# Mutating a nanobody against restriction endonuclease subunit S

The target is restriction endonuclease subunit S from Bacillota, possibly a single domain of it.

Target sequence: MKLTWEQRKLGDVLEEFSNKSTVEDEYTVLSSTNTGMEFRDGRVSGTSNLGYKIIEIDDLVLSPQNLWLGNININNLEKGLVSPSYKTFKLRNIDKEFFRPQLRTKKMLELYKQASVQGASVVRRNLDMDLFEQIELNIPMIEEQAKIGEYFLRLFQVLCKHKKLI

Starting nanobody, numbered sequentially like the target: EVQLVESGGGLVQAGGSLRLSCAASGSSIEFYIVGWYRQAPGKQRVVVASINTQGRIYYSNSVKGRFTISRDNAKNTVYLQMNSLKPEDTAVYYCWLGNAFGVSYWGQGTQVTVSS

Structure prediction before any mutation:
Amino acid sequence: MKLTWEQRKLGDVLEEFSNKSTVEDEYTVLSSTNTGMEFRDGRVSGTSNLGYKIIEIDDLVLSPQNLWLGNININNLEKGLVSPSYKTFKLRNIDKEFFRPQLRTKKMLELYKQASVQGASVVRRNLDMDLFEQIELNIPMIEEQAKIGEYFLRLFQVLCKHKKLI
Amino acid sequence: EVQLVESGGGLVQAGGSLRLSCAASGSSIEFYIVGWYRQAPGKQRVVVASINTQGRIYYSNSVKGRFTISRDNAKNTVYLQMNSLKPEDTAVYYCWLGNAFGVSYWGQGTQVTVSS
Repeated sequence: MKLTWEQRKLGDVLEEFSNKSTVEDEYTVLSSTNTGMEFRDGRVSGTSNLGYKIIEIDDLVLSPQNLWLGNININNLEKGLVSPSYKTFKLRNIDKEFFRPQLRTKKMLELYKQASVQGASVVRRNLDMDLFEQIELNIPMIEEQAKIGEYFLRLFQVLCKHKKLI
Repeated sequence: EVQLVESGGGLVQAGGSLRLSCAASGSSIEFYIVGWYRQAPGKQRVVVASINTQGRIYYSNSVKGRFTISRDNAKNTVYLQMNSLKPEDTAVYYCWLGNAFGVSYWGQGTQVTVSS
């Protein structure tokens, strides 16, 4: 039996939102990096986080200026606040564990770079949202996505166990 | 299968200390972000302390200066030393391992109760 894969656009599986906090220090501050989500190192002397964006677990967070360097993550830490400089999205009709391993493949990083315009410096690029939303993925039916996502999780577990022995 | 087993919780008077331990099996903790979360009754589970894969330590403002997270890779164990405990520290404390690839493991939790 051959499963059908479809080509789908990022704009069809990501829904941008902006849910700004009106309460200082409402949740833990998080950062998105090219190696994952992390807790913000915590000395915030005299600065405000009013207007930071509230994100939930499983929300996608990216830096439009650093996306081409791999600054895109699905939040796995906790409900928290991110800087207004990030763009924040809900996942729609896509399995998060299927999608997460594909966020920073070599192919995807090149597509993000092509969707970005170089700014005032050689390392600074500005994401063009229309181009970003047109990026295409080959995606199976949702039930197959869940199976593939579970397989990726098992593979990562095996790799982490193997690296302990090396 | 990765398993996390917390121990060291209990009842303690305000101003007292407890040391939590989290023994991991099935994988090495050195390849994960390691952390302690807590959940007070009726509240969301939130981080209290973590060590990322680069060794960078985070503490929430509510515990900074009182709690110390550490790990011992040879024993595959994560610790939380909790000093100067307050009634507001009363919660179920969970050990957690995670990484950028979406792997996330939780312990069963251990109750910490701080009486005034």

All structures and binding outcomes here are computed estimates of interface quality, and none has been checked by experiment.

## CDR3 and CDR2 at the target's loops

The first mutant carries S104N in the nanobody's CDR3, and computed binding goes up. The serine has no stable contact with the target, while the longer asparagine just reaches target N76. Elsewhere, nanobody F31 and W96 pick up target L165 and F39, and nanobody S28 and V47 lose some packing. An amide is a plausible partner for another amide, though so light a contact only partly explains the gain. This mutant becomes the parent, the best design so far, on which further mutations are made and judged.

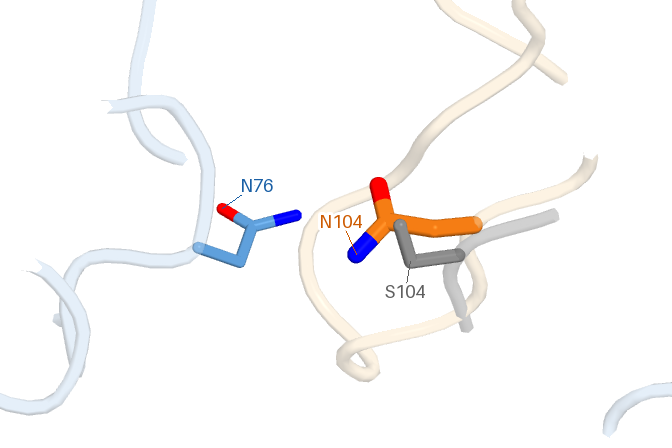
S104N is shown beside target N76, with the old side chain in gray, the new one in orange and target residues in blue. Dashes in these pictures mark polar contacts in a single prediction; the description keeps to bonds found in a majority of the models.

Y58V, in CDR2, leaves computed binding about level. Valine lies against the same target residues as tyrosine, F39, R40 and D41, which suggests that this patch can do without an aromatic partner. The parent keeps Y58.

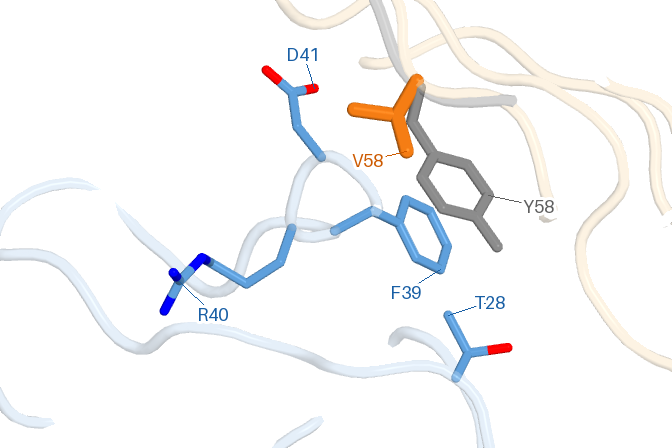
Y58V is shown with target T28, F39, R40 and D41.

Combining S50L and Y58G in CDR2 is predicted to impair binding severely. In the parent, S50 grazes target F39 and Y58 covers F39 through D41, but the mutant cannot be placed reliably on the target. Leucine may crowd F39, or glycine may strip away too much surface. The pair cannot separate these possibilities, and both mutations are dropped.

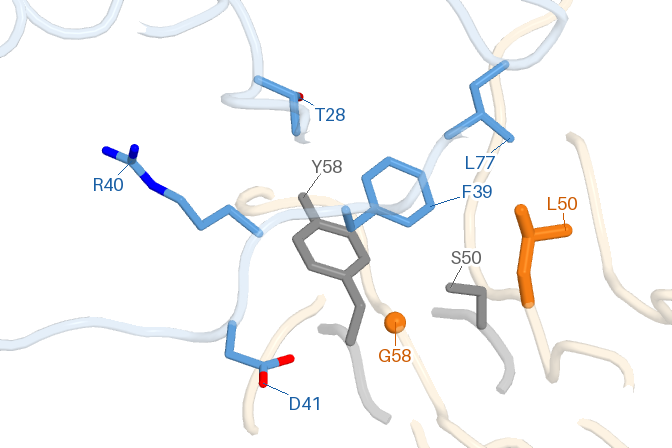
Y58G and S50L are shown with target T28, F39, R40, D41 and L77.

## CDR1 and CDR3 near the helices

With F101L in CDR3, predicted binding holds steady. The phenylalanine rests against target F156, and leucine keeps that contact while also meeting target P101. One nonpolar side chain seems to stand in for the other on this helical surface. With no gain, the parent is unchanged.

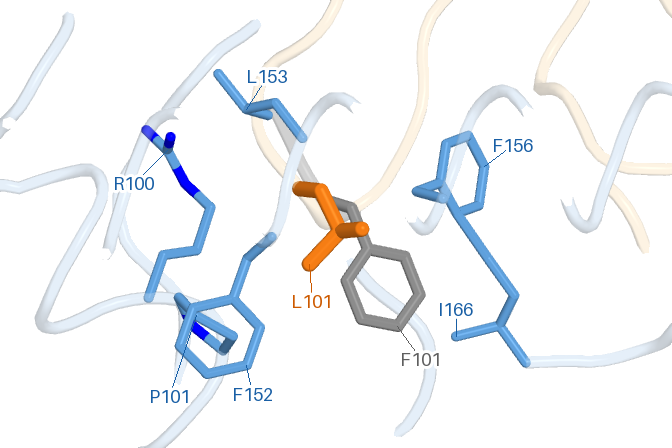
F101L is shown with target R100, P101, L153 and F156 among its neighbors.

S27G in CDR1 also makes little difference to computed binding. Serine only brushes target C160 and K161, and glycine has no lasting contact, so this side chain probably contributes little. S27 stays.

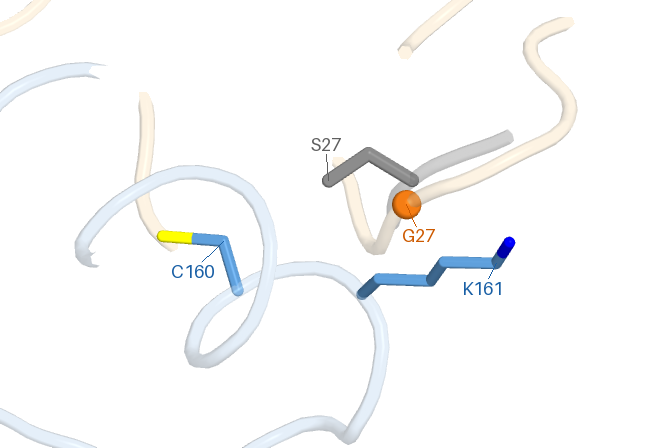
S27G is shown with target C160 and K161.

The next mutant pairs N52R in CDR2 with G102D in CDR3, and computed binding goes down sharply. The parent's N52 hydrogen-bonds to target E38, and its G102 lightly touches target N76 and R100. Each new charge might seem to have an opposite charge waiting for it, yet no dependable complex emerges. Nearby charges help only if the side chains fit, and either mutation could be responsible here. Neither is kept.

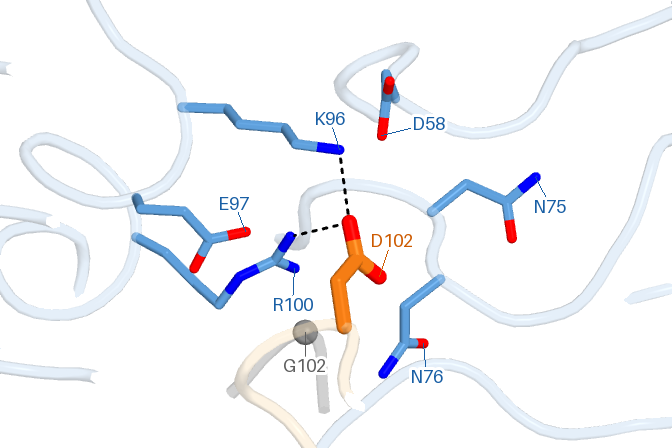
G102D is shown with target residues including N76, E97 and R100.

F31D in CDR1 together with F101S in CDR3 leaves predicted binding essentially unchanged. Nanobody F31 lies against target C160, K163 and L165. Aspartate gives up L165 but forms a salt bridge with K163. At nanobody position 101, serine turns the packing against target F156 into a glancing contact, while framework Y37 and V47 gain hydrogen bonds to target L77 and E78. Gains and losses may cancel, and the parent stays.

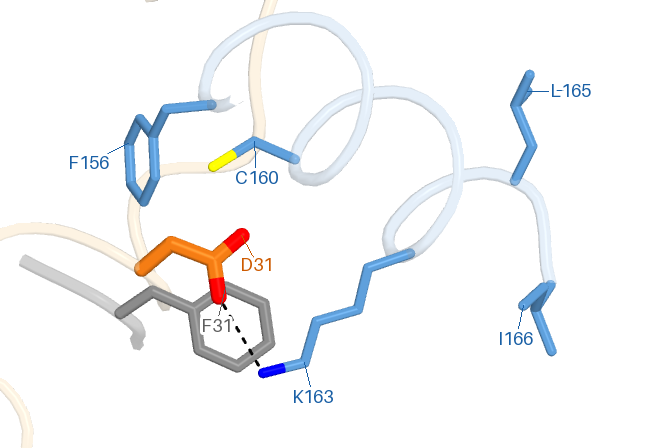
F31D is shown with target F156, C160, K163, L165 and I166.

Computed binding scarcely moves with G102Y. Tyrosine settles against target N76, which glycine only skims, but nanobody V103 loses its contact with target F156. The position evidently has room for a ring, though the new contact may come at its neighbor's expense. Glycine is retained.

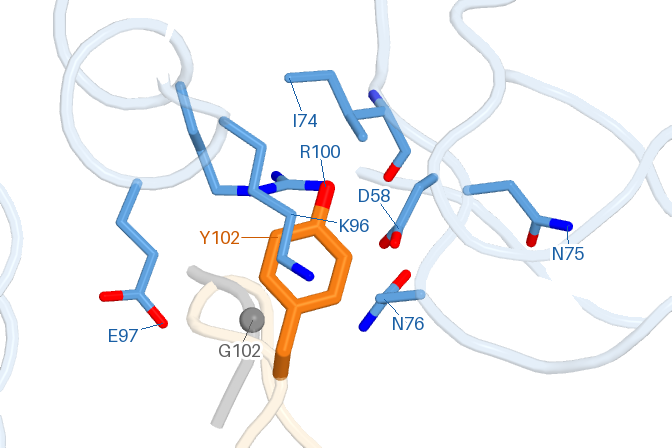
G102Y is shown with target residues including N75, N76, E97 and R100.

## The K161 edge and the F39 strand

G26P in CDR1 and S50N in CDR2 together are predicted to impair binding greatly. The original residues make only faint contacts, G26 with target K161 and S50 with target F39, yet the mutant has no trustworthy bound arrangement. Proline may distort CDR1, or asparagine may be too large beside F39. Both mutants that enlarge S50 fare very badly, but each has a second mutation, so the blame remains uncertain. The pair is discarded.

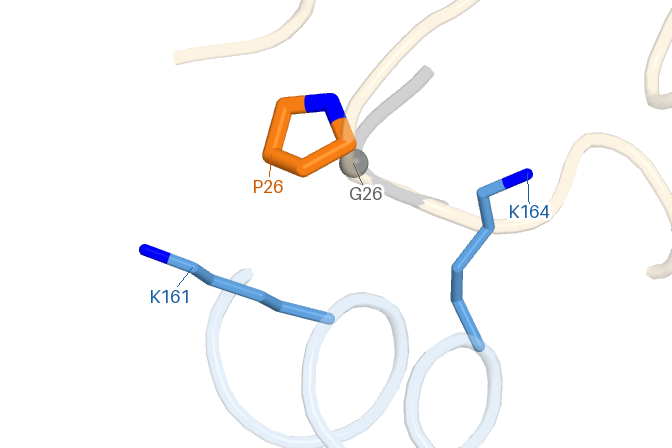
G26P is shown with target K161 and K164.

When G26F is paired with Y58H, computed binding goes up. Nanobody F26 still only grazes target K161. Histidine at 58 keeps tyrosine's packing against target F39 and hydrogen-bonds to target D41, suiting a patch that is both aromatic and polar. Framework Y37 and V47 gain hydrogen bonds to target L77 and E78, while nanobody N52 and N99 lose theirs to target E38 and N76. Neither mutation is tested alone, so the credit is shared, and both enter the new parent.

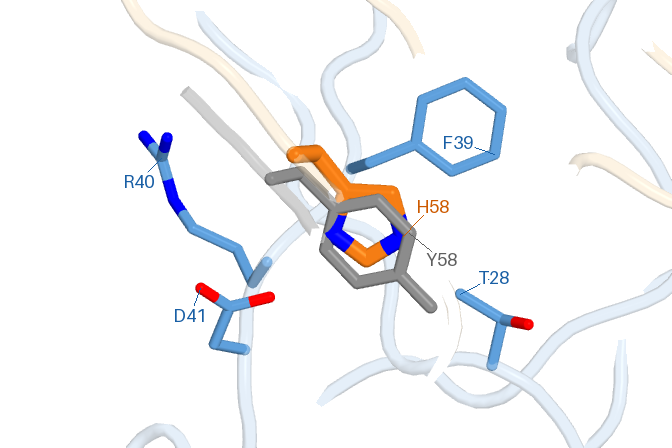
Y58H is shown with target T28, F39, R40 and D41.

## CDR3 between N76 and F156

F101N is predicted to impair binding. In this parent, nanobody F101 lies against target R100, P101 and F156, and its backbone hydrogen-bonds to that arginine. Asparagine keeps only F156, and nanobody Y32, Y37 and W96 lose packing too. The lost coverage may explain the decline. Polarity alone is a doubtful cause, since serine was tolerated here, albeit alongside F31D in an earlier parent. F101 remains.

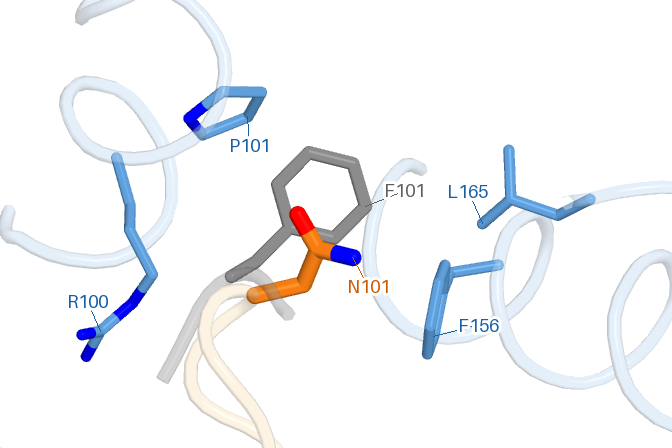
F101N is shown with target R100, P101, F156 and L165.

Computed binding goes down steeply with N104F. Nanobody N104 now hydrogen-bonds to both the backbone and the side chain of target N76, whereas the phenylalanine mutant yields no credible docked structure. The ring cannot replace those bonds and may be too bulky for the site. The mutation is dropped.

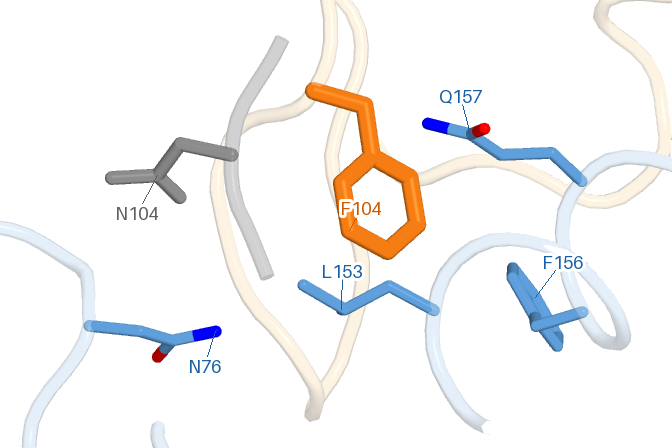
N104F is shown with target N76, L153, F156 and Q157.

The CDR3 pair N104T and Y105H is predicted to impair binding. Threonine is polar but makes only marginal contact with target N76, without asparagine's hydrogen bonds. Histidine likewise only skims target Q157, against which tyrosine both packs and hydrogen-bonds. Either loss could matter, although the results at 104 all fit a need for asparagine's reach and amide group. The parent is retained.

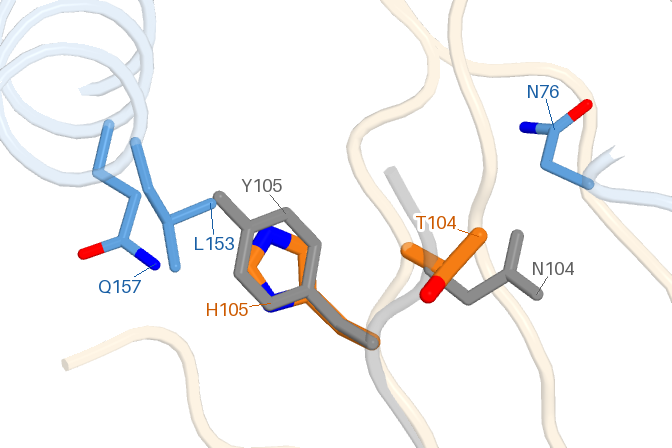
N104T and Y105H are shown with target N76, L153 and Q157.

## CDR1 and CDR2 along M37 to D41

With I33Q in CDR1, computed binding goes up by a large margin. Isoleucine hardly reaches target M37, while glutamine hydrogen-bonds to its backbone. Nanobody H58 also gains a bond to the backbone of target R40, although nanobody Y32 and N99 lose contact with target F156. The likely lesson is that even a hydrophobic residue such as methionine can offer a polar foothold through its main chain. This mutant becomes the parent.

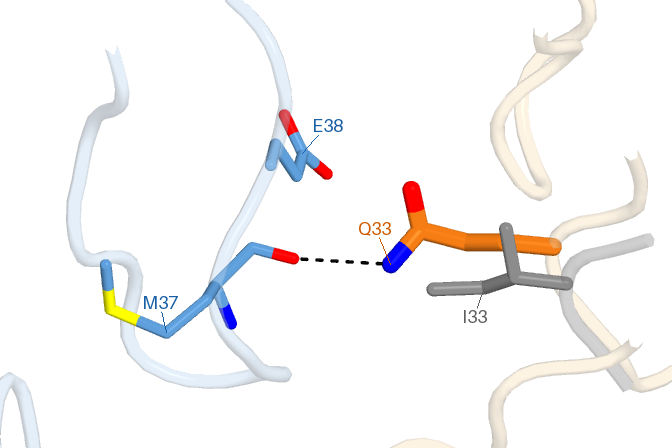
I33Q is shown with target M37 and E38.

I57M in CDR2 leaves computed binding much as it is. Both side chains have only fleeting contact with target D41, so the position appears peripheral. The parent keeps isoleucine.

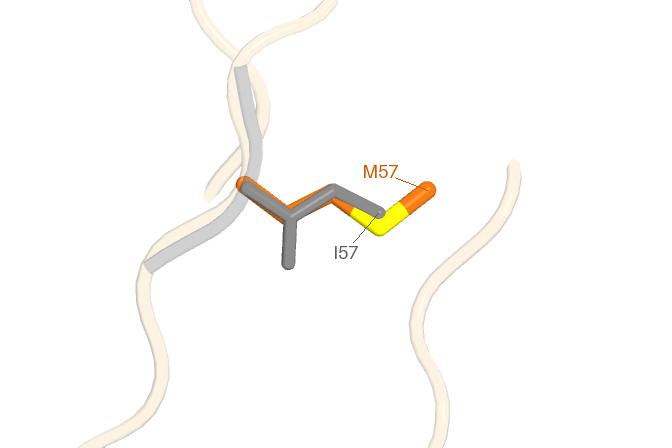
I57M is shown with no target residue close enough to be drawn.

For H58F in CDR2 combined with W96F in CDR3, computed binding goes down. Phenylalanine at 58 lies against target T28, F39 and R40 but cannot make histidine's hydrogen bond to the R40 backbone. The smaller ring at 96 keeps target L77 and loses target F39. Backbone bonds from nanobody A100 and F101 to target R104 and R100 also disappear. Either mutation could be the cause, and neither is carried forward.

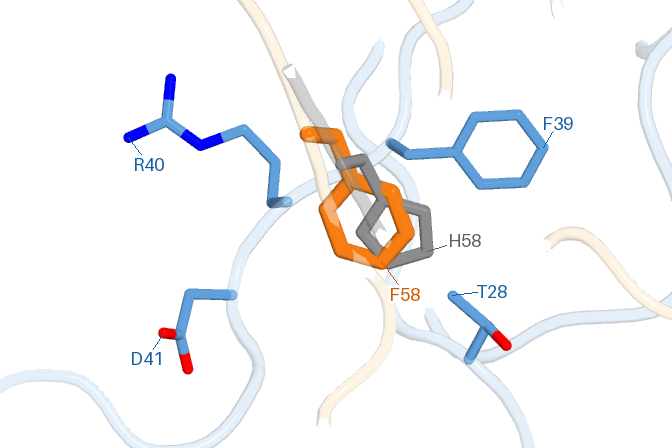
H58F is shown with target T28, F39, R40 and D41.

## CDR1 and CDR3 among charged residues

F31D in CDR1, this time with A100R in CDR3, is predicted to improve binding. Nanobody F31 rests against target K163, but D31 has no steady contact in this mutant. The new arginine keeps alanine's packing against target T35 and its backbone bond to target R104, while bringing a like charge near R104. These local contacts do not explain the gain. Shifts elsewhere might: nanobody F26 now lies against target C160, nanobody S27 bonds to C160 backbone to backbone, and nanobody F101 meets target P101, though it loses its backbone bond. Both mutations join the parent, with neither credited alone.

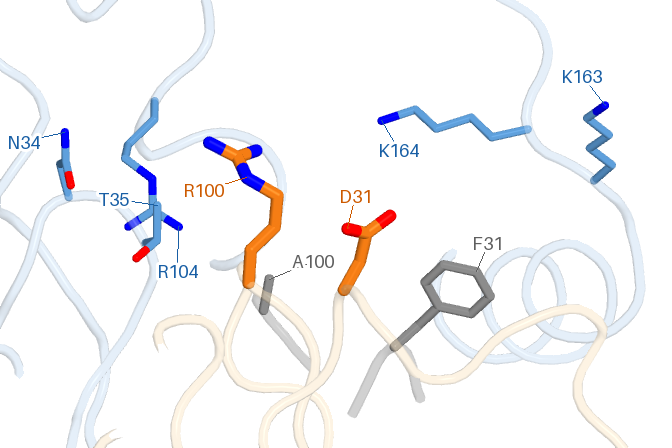
A100R and F31D are shown with target N34, T35, R104, K163 and K164.

V103E in CDR3 is predicted to impair binding. Valine nestles against target L153 and F156. Glutamate keeps only L153 and puts a negative charge near target E97, while nanobody S27 and Y105 lose hydrogen bonds to the target backbone. Lost nonpolar contact and charge repulsion probably both contribute. Valine stays.

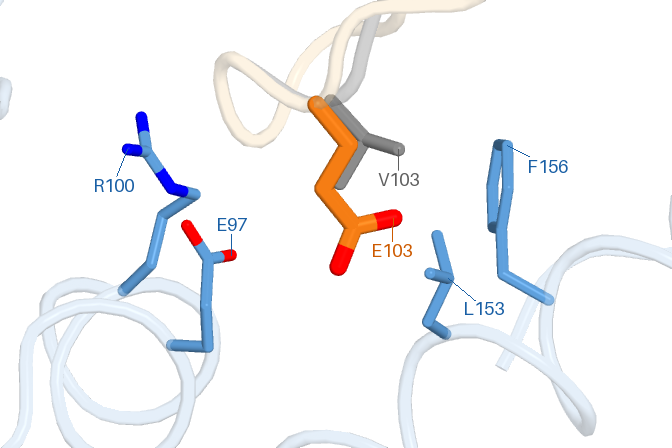
V103E is shown with target E97, R100, L153 and F156.

## What this target wants

The best design overall carries G26F, F31D, I33Q, Y58H, A100R and S104N. Its interface is modelled with confidence, and its predicted binding is far above that of the starting nanobody.

Final sequence: EVQLVESGGGLVQAGGSLRLSCAASFSSIEDYQVGWYRQAPGKQRVVVASINTQGRIHYSNSVKGRFTISRDNAKNTVYLQMNSLKPEDTAVYYCWLGNRFGVNYWGQGTQVTVSS

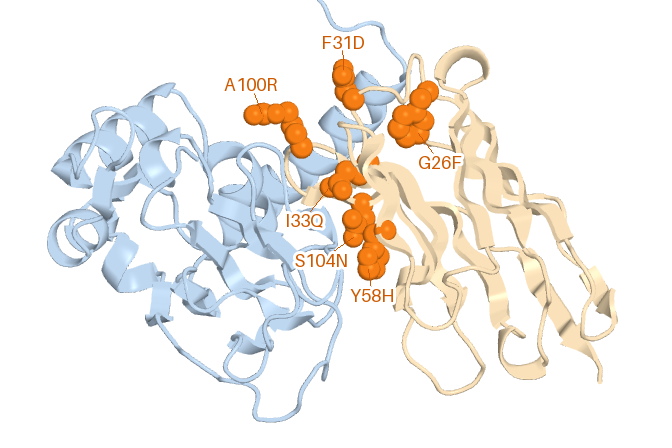
The final complex is shown with the target in pale blue, the nanobody in pale orange and the side chains that differ from the start as orange spheres.

The predictions most clearly favor amide side chains at nanobody positions 33 and 104: glutamine to reach the backbone of target M37, and asparagine to bond with target N76. Each improves computed binding as a single mutation.

They also favor keeping nonpolar surfaces covered. Nanobody V103 lies against target L153 and F156, and nanobody F101 against target P101 and F156, where leucine serves about as well in an earlier parent. Nanobody Y37, V47, S50 and H58 surround target F39, and nanobody W96 covers target L77. Nanobody N52 and Y105 add hydrogen bonds to target E38 and the F156 backbone. Support for the nanobody's F26, D31, H58 and R100 is less direct, because each arrives as half of a pair.

The predictions argue against a bulky ring at nanobody position 104, glutamate at 103 and asparagine at 101. With less certainty, they discourage enlarging S50, shrinking W96 or Y105, and introducing a charge merely because its opposite lies nearby.